Engineer: The target is the CI repressor: MAATPYHDWYLAEWLETLRLKQADLARLTDWDKRKVSHLVSGKQPYRRDEVNEAAFALNIQPFELLMPPERAMALRQLYASSLTIAAETQSPYVAEPPADPISTIRKSA

The starting nanobody, numbered sequentially, is: QVQLQESGGGLVQAGGSLRLSCAASGNSFSSMAMGWYRQAPGKEREFVAAITGLGRTAYADSVKGRFTISRDNAKNTVYLQMNSLKPEDTAVYYCASLSQQYWGQGTQVTVSS

Here is the predicted structure of the unmutated complex.
Amino acid sequence: MAATPYHDWYLAEWLETLRLKQADLARLTDWDKRKVSHLVSGKQPYRRDEVNEAAFALNIQPFELLMPPERAMALRQLYASSLTIAAETQSPYVAEPPADPISTIRKSA
Amino acid sequence: QVQLQESGGGLVQAGGSLRLSCAASGNSFSSMAMGWYRQAPGKEREFVAAITGLGRTAYADSVKGRFTISRDNAKNTVYLQMNSLKPEDTAVYYCASLSQQYWGQGTQVTVSS
């Protein structure tokens, strides 16, 4: 029976997904190579500022470092689609409201 | 939302130079980390170069010293200056946000021997 693992971040998985080496992260964050190696391997616990600095360098949201990259990318596409739909439904010539009327107590004029 | 459009690809002799441009449209570009990736036929897409909003850069080992990434935030544009081109640099080059959330359509670079 395996011991219960501690939760960790997904920095290693993000580097793999983005096809970046640890040396690239070191350059993009200005972290030395030992710090990168220890944070990626989990030998060094991450802190709030390392989460923010890595996220800025990788152009991802800080919370995305705490989820698998595949899930983060799927959520981004869902969010982007919802914004496109919202922008399109604000057109002055939209014929129908976007919401299902079942839960609405009155229709807008 | 950000849209990316590459330009500047083409055919060039080995040893030659080419500059790729990536124009971004949409909201603020200045804080986005941007990158160039490339894909040769039958190969996986690979990282080429990146630049952060603070101007820090990183390069794949295969292009270091030959390629230079830069940005012009006033024009919302990222550049890839490619010098001393080799046939193995032949690929479709893609501009992307470094997070890979936004991608351009790609521009072909062909280096003849």

Analyst: Every structure and binding outcome here is computed, not measured.

Engineer: Tell me what G53→A, in the binder's CDR2, does to predicted affinity.

Analyst: Raises it, so this becomes the template. Alanine only grazes the target's F56, as glycine does, and binder R56 loses contact with target T29. The contacts don't explain the gain, though alanine may stiffen the loop.

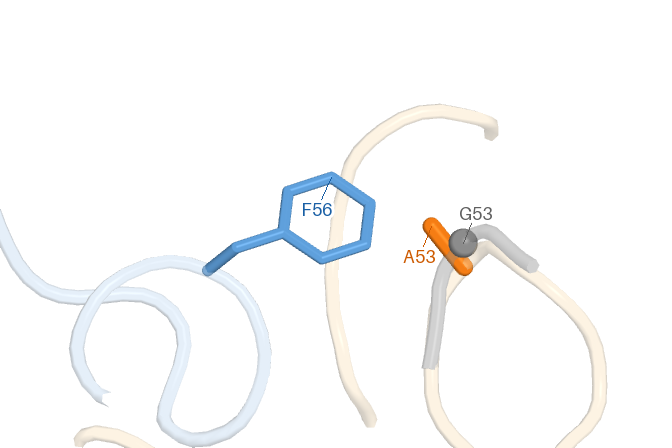
G53→A beside F56, with the old side chain gray, the new one orange and target residues blue. The close-ups each come from a single predicted structure, whose polar contacts are dashed; only those that persist from model to model count as bonds in the text.

Engineer: Does L54→D, next along CDR2, undermine the template's binding?

Analyst: No, it is predicted to build on it, and is carried forward. Aspartate rests against the target's F56 just as leucine does. A charged group is no obvious partner for an aromatic ring, so the reason is unclear.

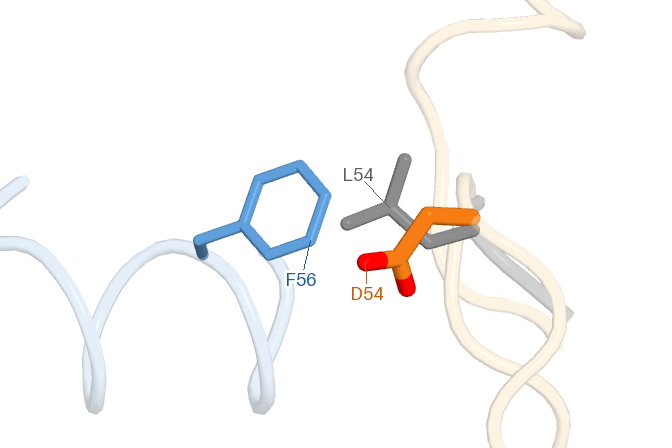
L54→D beside the target's F56.

Engineer: Suppose S31→L in CDR1 and T57→I in CDR2 were present. Would this be a poorer binder?

Analyst: Yes, far poorer by prediction, with no reliable docking. In the template, S31 skims target N59 and T57 makes a backbone hydrogen bond to target R27. Either greasy replacement could be responsible.

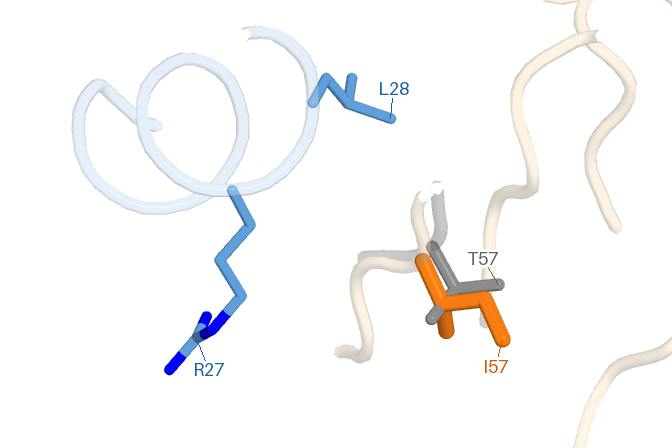
T57→I near the target's R27 and L28.

Engineer: What do Q100→G and Q101→E in CDR3 do to predicted affinity?

Analyst: They raise it, and both enter the template. Glycine gives up glutamine's packing on target L18 and its hydrogen bond to the T17 backbone, only brushing L18, M73 and R76. Binder Y37 gains contact with target R19. Position 101 still leans on R76, whose positive charge may favor glutamate, but neither change is isolated.

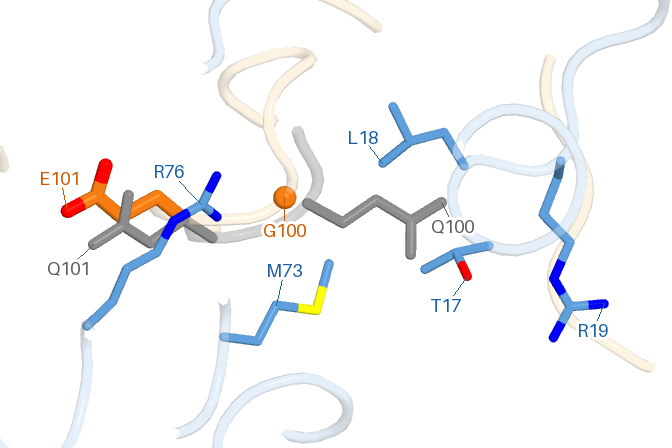
Q100→G and Q101→E with the target's T17, L18, R19, M73 and R76.

Engineer: Does L98→W in CDR3 undercut what the template does well?

Analyst: Yes, severely: the prediction finds no dependable binding position. Leucine sits against the target's L58, a hydrophobic contact where tryptophan is probably too bulky.

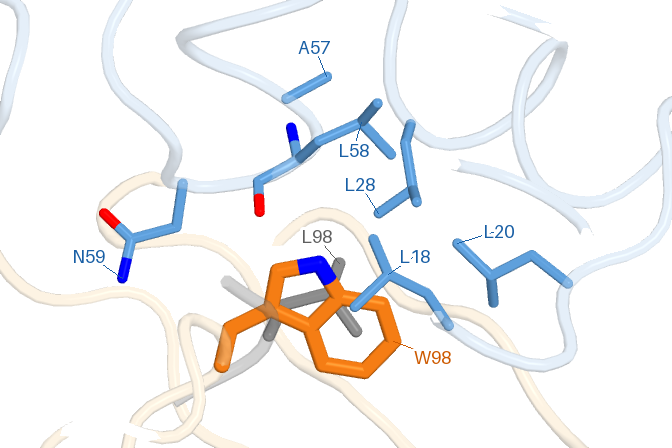
L98→W among the target's L18, L20, L28, A57, L58 and N59.

Engineer: With M32→Y in CDR1 and D54→A in CDR2, would binding be poorer?

Analyst: Yes, the predicted drop is large. Tyrosine, like methionine, hardly reaches target N59. Alanine at 54 keeps only a glancing contact with target F56, while binder A53 loses its packing there and E101 leaves target R76. A looser hold on F56 may contribute, though tyrosine could share the blame.

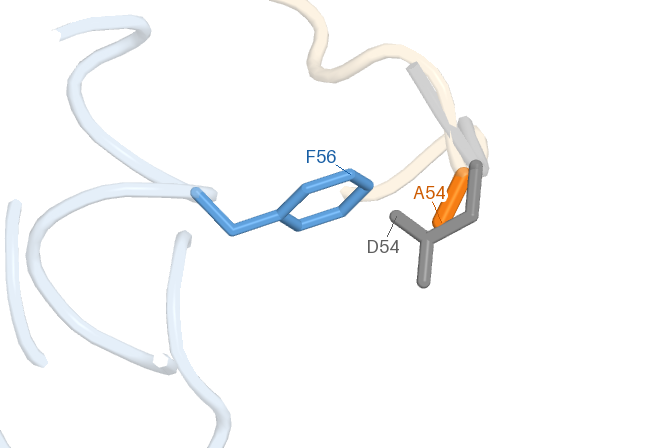
D54→A beside the target's F56.

Engineer: Tell me what A50→Y in CDR2 does to predicted affinity.

Analyst: Lowers it sharply, leaving no credible complex. Alanine's methyl group lies against the target's L28, and that close approach likely leaves no room for a ring.

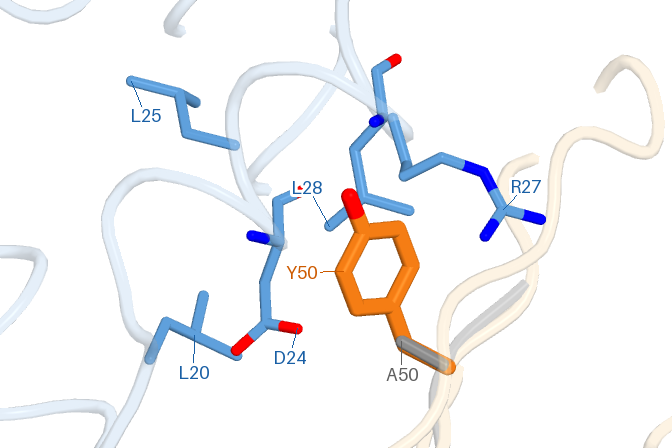
A50→Y, overlaid on the template's pose, with the target's L20, D24, L25, R27 and L28.

Engineer: Do A53→L in CDR2 and L98→I in CDR3 weaken the template?

Analyst: Yes, greatly, in the prediction. The new side chains still meet target F56 and L58 respectively, but binder A50 loses target L28, D61 loses its salt bridge to target K21, and S99 comes off target N59. Extra bulk at 53 or different branching at 98 may shift the whole binder.

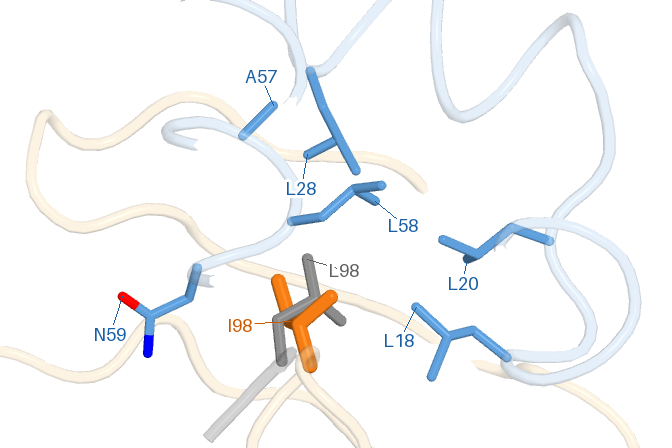
L98→I among the target's L18, L20, L28, A57, L58 and N59.

Engineer: Suppose we had M32→Q in CDR1 and R56→T in CDR2. A poorer binder?

Analyst: Yes, predicted to be much poorer, and its placement is uncertain. M32 only skims target N59, whereas R56 lies along target L28 and hydrogen-bonds to the T29 backbone. Threonine probably lacks that reach, but its effect isn't separated from glutamine's.

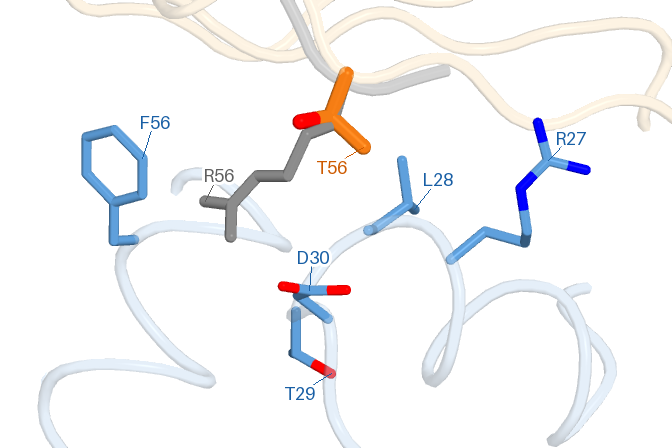
R56→T, overlaid on the template's pose, with the target's R27, L28, T29, D30 and F56.

Engineer: What happens to predicted affinity with M32→S in CDR1 and T52→L in CDR2?

Analyst: It falls steeply, with no trustworthy pose. T52 fits against target L28, where leucine may crowd it. Alternatively, M32 may support the binder's own loop despite scarcely meeting target N59.

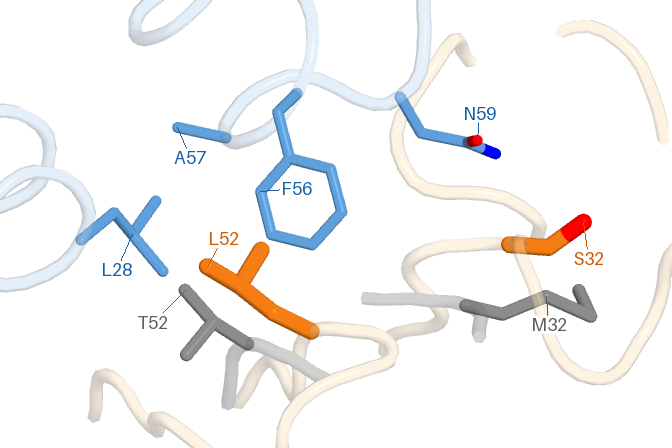
T52→L and M32→S with the target's L28, F56, A57 and N59.

Engineer: Do S99→D and G100→A in CDR3 undermine the template?

Analyst: No, the variant is predicted to keep pace, so the template stays. Aspartate retains serine's backbone hydrogen bonds to target L58 and R76, adding a hydrogen bond to N59 and packing on R76. Alanine only brushes target L18 and M73. The added polar contact may merely repay the cost of shedding water.

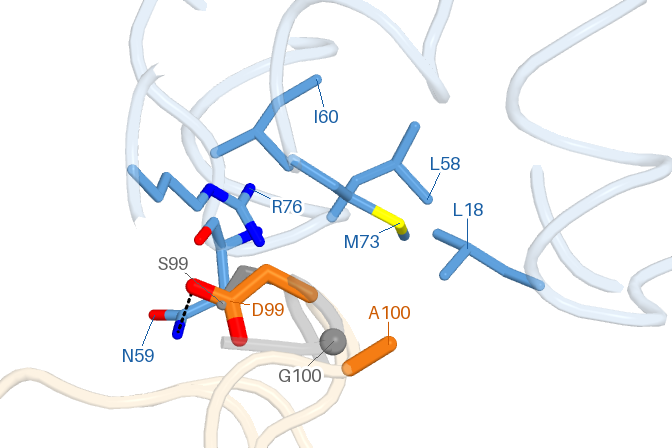
S99→D and G100→A with the target's L18, L58, N59, I60, M73 and R76.

Engineer: If CDR3 carried S99→H and E101→W, would it bind less well?

Analyst: Yes, far less well by prediction. Histidine keeps the backbone bond to target L58, packs against N59 and I60, and hydrogen-bonds to R76. Tryptophan extends from R76 across target W14, A72 and M73. Yet binder A33 loses target N59 and A50 loses L28, so the larger residues may gain local contact by unseating the other loops.

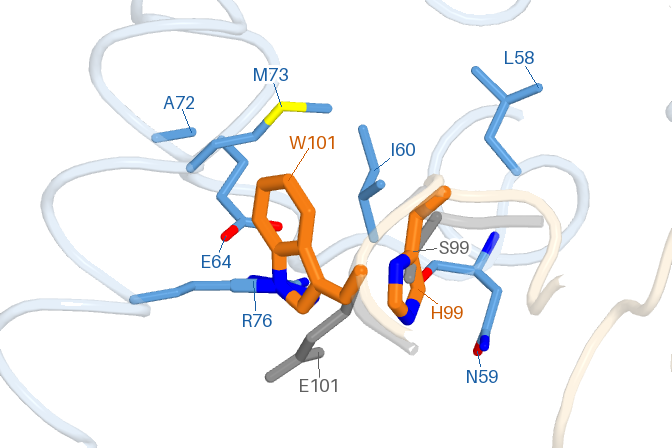
S99→H and E101→W with the target's L58, N59, I60, E64, A72, M73 and R76.

Engineer: Tell me what S99→G with G100→L does to predicted affinity.

Analyst: Raises it, and the pair joins the template. Glycine gives up packing on target N59 but preserves the hydrogen bonds to L58 and R76, which need only its backbone. Leucine turns a glancing touch into packing on target L18 and M73. Covering those hydrophobic side chains plausibly helps, though the two changes aren't separated.

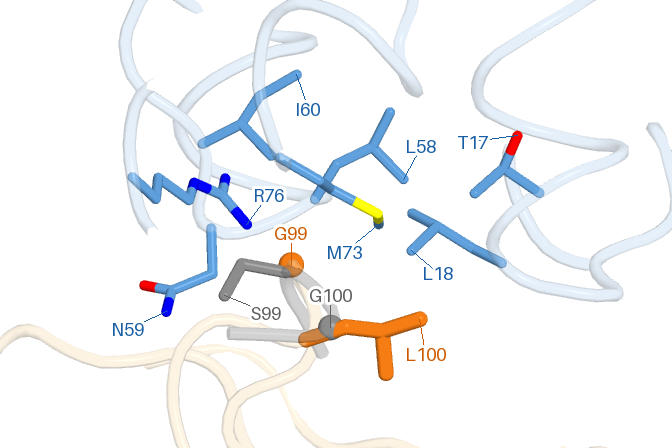
S99→G and G100→L with the target's T17, L18, L58, N59, I60, M73 and R76.

Engineer: Do R56→Y in CDR2 and L98→V in CDR3 erode the template's binding?

Analyst: Yes, the predicted loss is large. Tyrosine keeps arginine's contact with target L28 but not with D30. Valine still meets target L58, while framework Y37 stops packing on target L18 and R19. Losing the positive charge or shortening residue 98 could each disturb the fit.

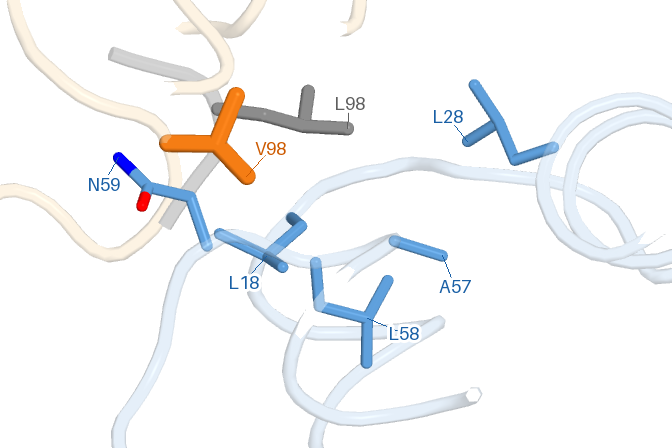
L98→V among the target's L18, L28, A57, L58 and N59.

Engineer: Suppose CDR2 had R56→K and A58→W. Would that be a poorer binder?

Analyst: Yes, much poorer in the prediction. Lysine trades packing on target L28 for a salt bridge to D30 and a hydrogen bond to the R27 backbone. Tryptophan adds target L20 to alanine's D24 and L28. Binder R45 and L98 also gain contacts, but A33 loses its hydrogen bond and packing with target N59, and A50 loses L28. The big ring may wedge the surfaces apart, although lysine isn't cleared.

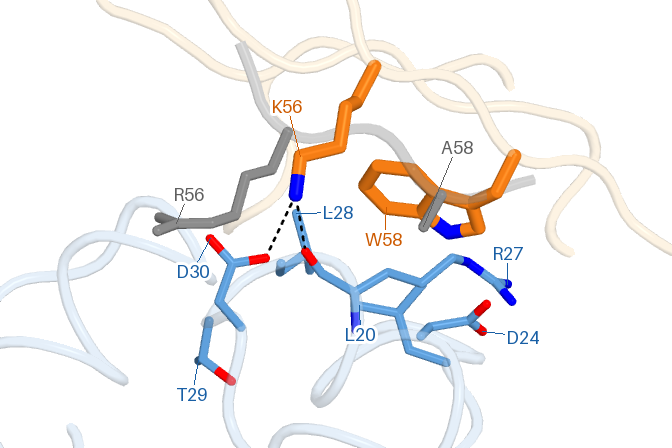
A58→W and R56→K with the target's L20, D24, R27, L28, T29 and D30.

Engineer: How does L98→F alone affect predicted affinity?

Analyst: It lowers it. Phenylalanine keeps target L58, reaches L20 and L28, and adds a backbone hydrogen bond to N59, but binder A50 loses L28. Being hydrophobic is apparently not enough here; leucine's shape seems to fit better.

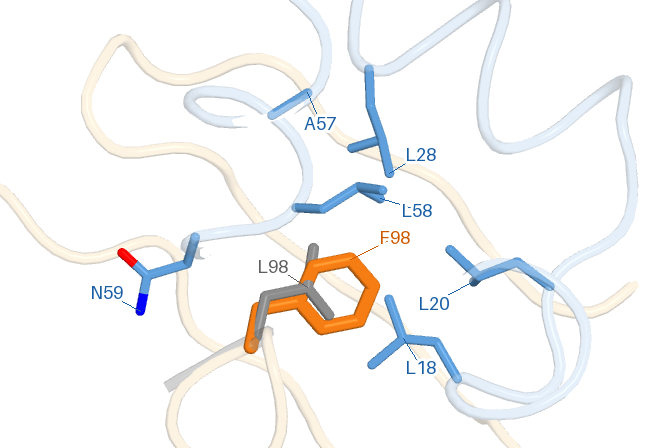
L98→F among the target's L18, L20, L28, A57, L58 and N59.

Engineer: Do S31→A in CDR1 and R56→V in CDR2 undermine the template?

Analyst: Yes, heavily, as modelled. Position 31 still just skims target N59. Valine loses target D30 and only grazes R27 and L28. Binder A58 picks up R27, but A50 and T52 come off L28, and A53 off F56. This suggests arginine helps seat CDR2, though the alanine's part is unknown.

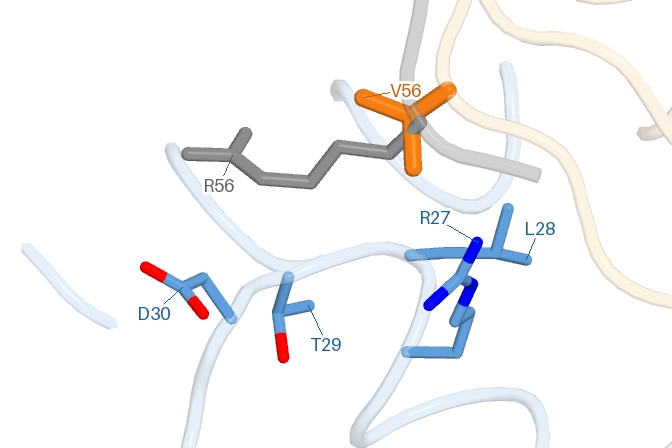
R56→V with the target's R27, L28, T29 and D30.

Engineer: With A33→K in CDR1 and T52→D in CDR2, would binding suffer?

Analyst: Yes, a great deal by prediction. Lysine swaps alanine's backbone bond to target N59 for a bond to the F56 backbone, and lies against F56, A57 and N59. Aspartate abandons threonine's contacts with target L28 and A57, a nonpolar patch likely unsuited to a charge. Binder A50 loses L28, A53 and D54 lose F56, and binder K64 nears the like-charged target R27. New bonds from binder R56 to D30 and L98 to N59 don't compensate.

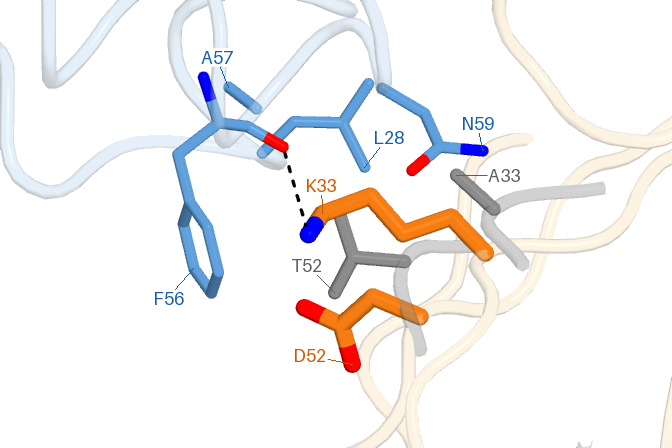
A33→K and T52→D with the target's L28, F56, A57 and N59.

Engineer: Tell me what R56→H in CDR2 with L98→W in CDR3 does to predicted affinity.

Analyst: Lowers it drastically, with no convincing docking. In the template, R56 rests on target L28 and D30, and L98 on L58. Tryptophan alone disrupts the earlier template, so this says little about histidine.

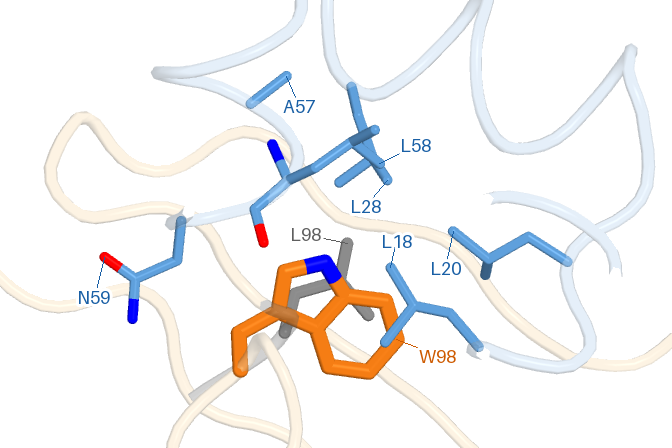
L98→W among the target's L18, L20, L28, A57, L58 and N59.

Engineer: Which design comes out best overall?

Analyst: The one carrying G53→A, L54→D, S99→G, Q100→L and Q101→E. It is predicted to bind far better than the start, with a confidently modelled interface: QVQLQESGGGLVQAGGSLRLSCAASGNSFSSMAMGWYRQAPGKEREFVAAITADGRTAYADSVKGRFTISRDNAKNTVYLQMNSLKPEDTAVYYCASLGLEYWGQGTQVTVSS

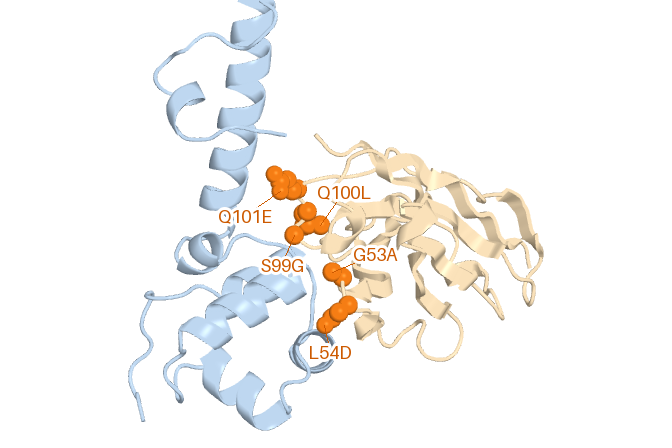
The final complex, target pale blue and binder pale orange, with side chains that differ from the start as orange spheres.

Engineer: What does this target want from a binder?

Analyst: The predictions favor a close fit around the target's L28 and L58. Binder A50, T52 and A58 meet L28 with small side chains, while R56 spans L28 and D30. Leucine at 98 suits L58, and A33 lies against N59. Alanine at 53 and aspartate at 54 are favored beside F56, for unclear reasons.

In CDR3, position 99 bonds to target L58 and R76 through its backbone and can be glycine. The favored combination adds leucine at 100 over L18 and M73, and glutamate at 101 beside R76. The framework, never varied here, supplies Y37 and F47 against the target's L18 to D24 stretch, with salt bridges from binder E44 to R19 and D61 to K21.

The predictions argue against aromatic rings at 50 and 98. Every variant replacing M32, T52 or R56 also fares poorly, though always with a second change. Above all, be wary of new contacts that cost existing ones: whenever binder A50 loses target L28, predicted binding falls.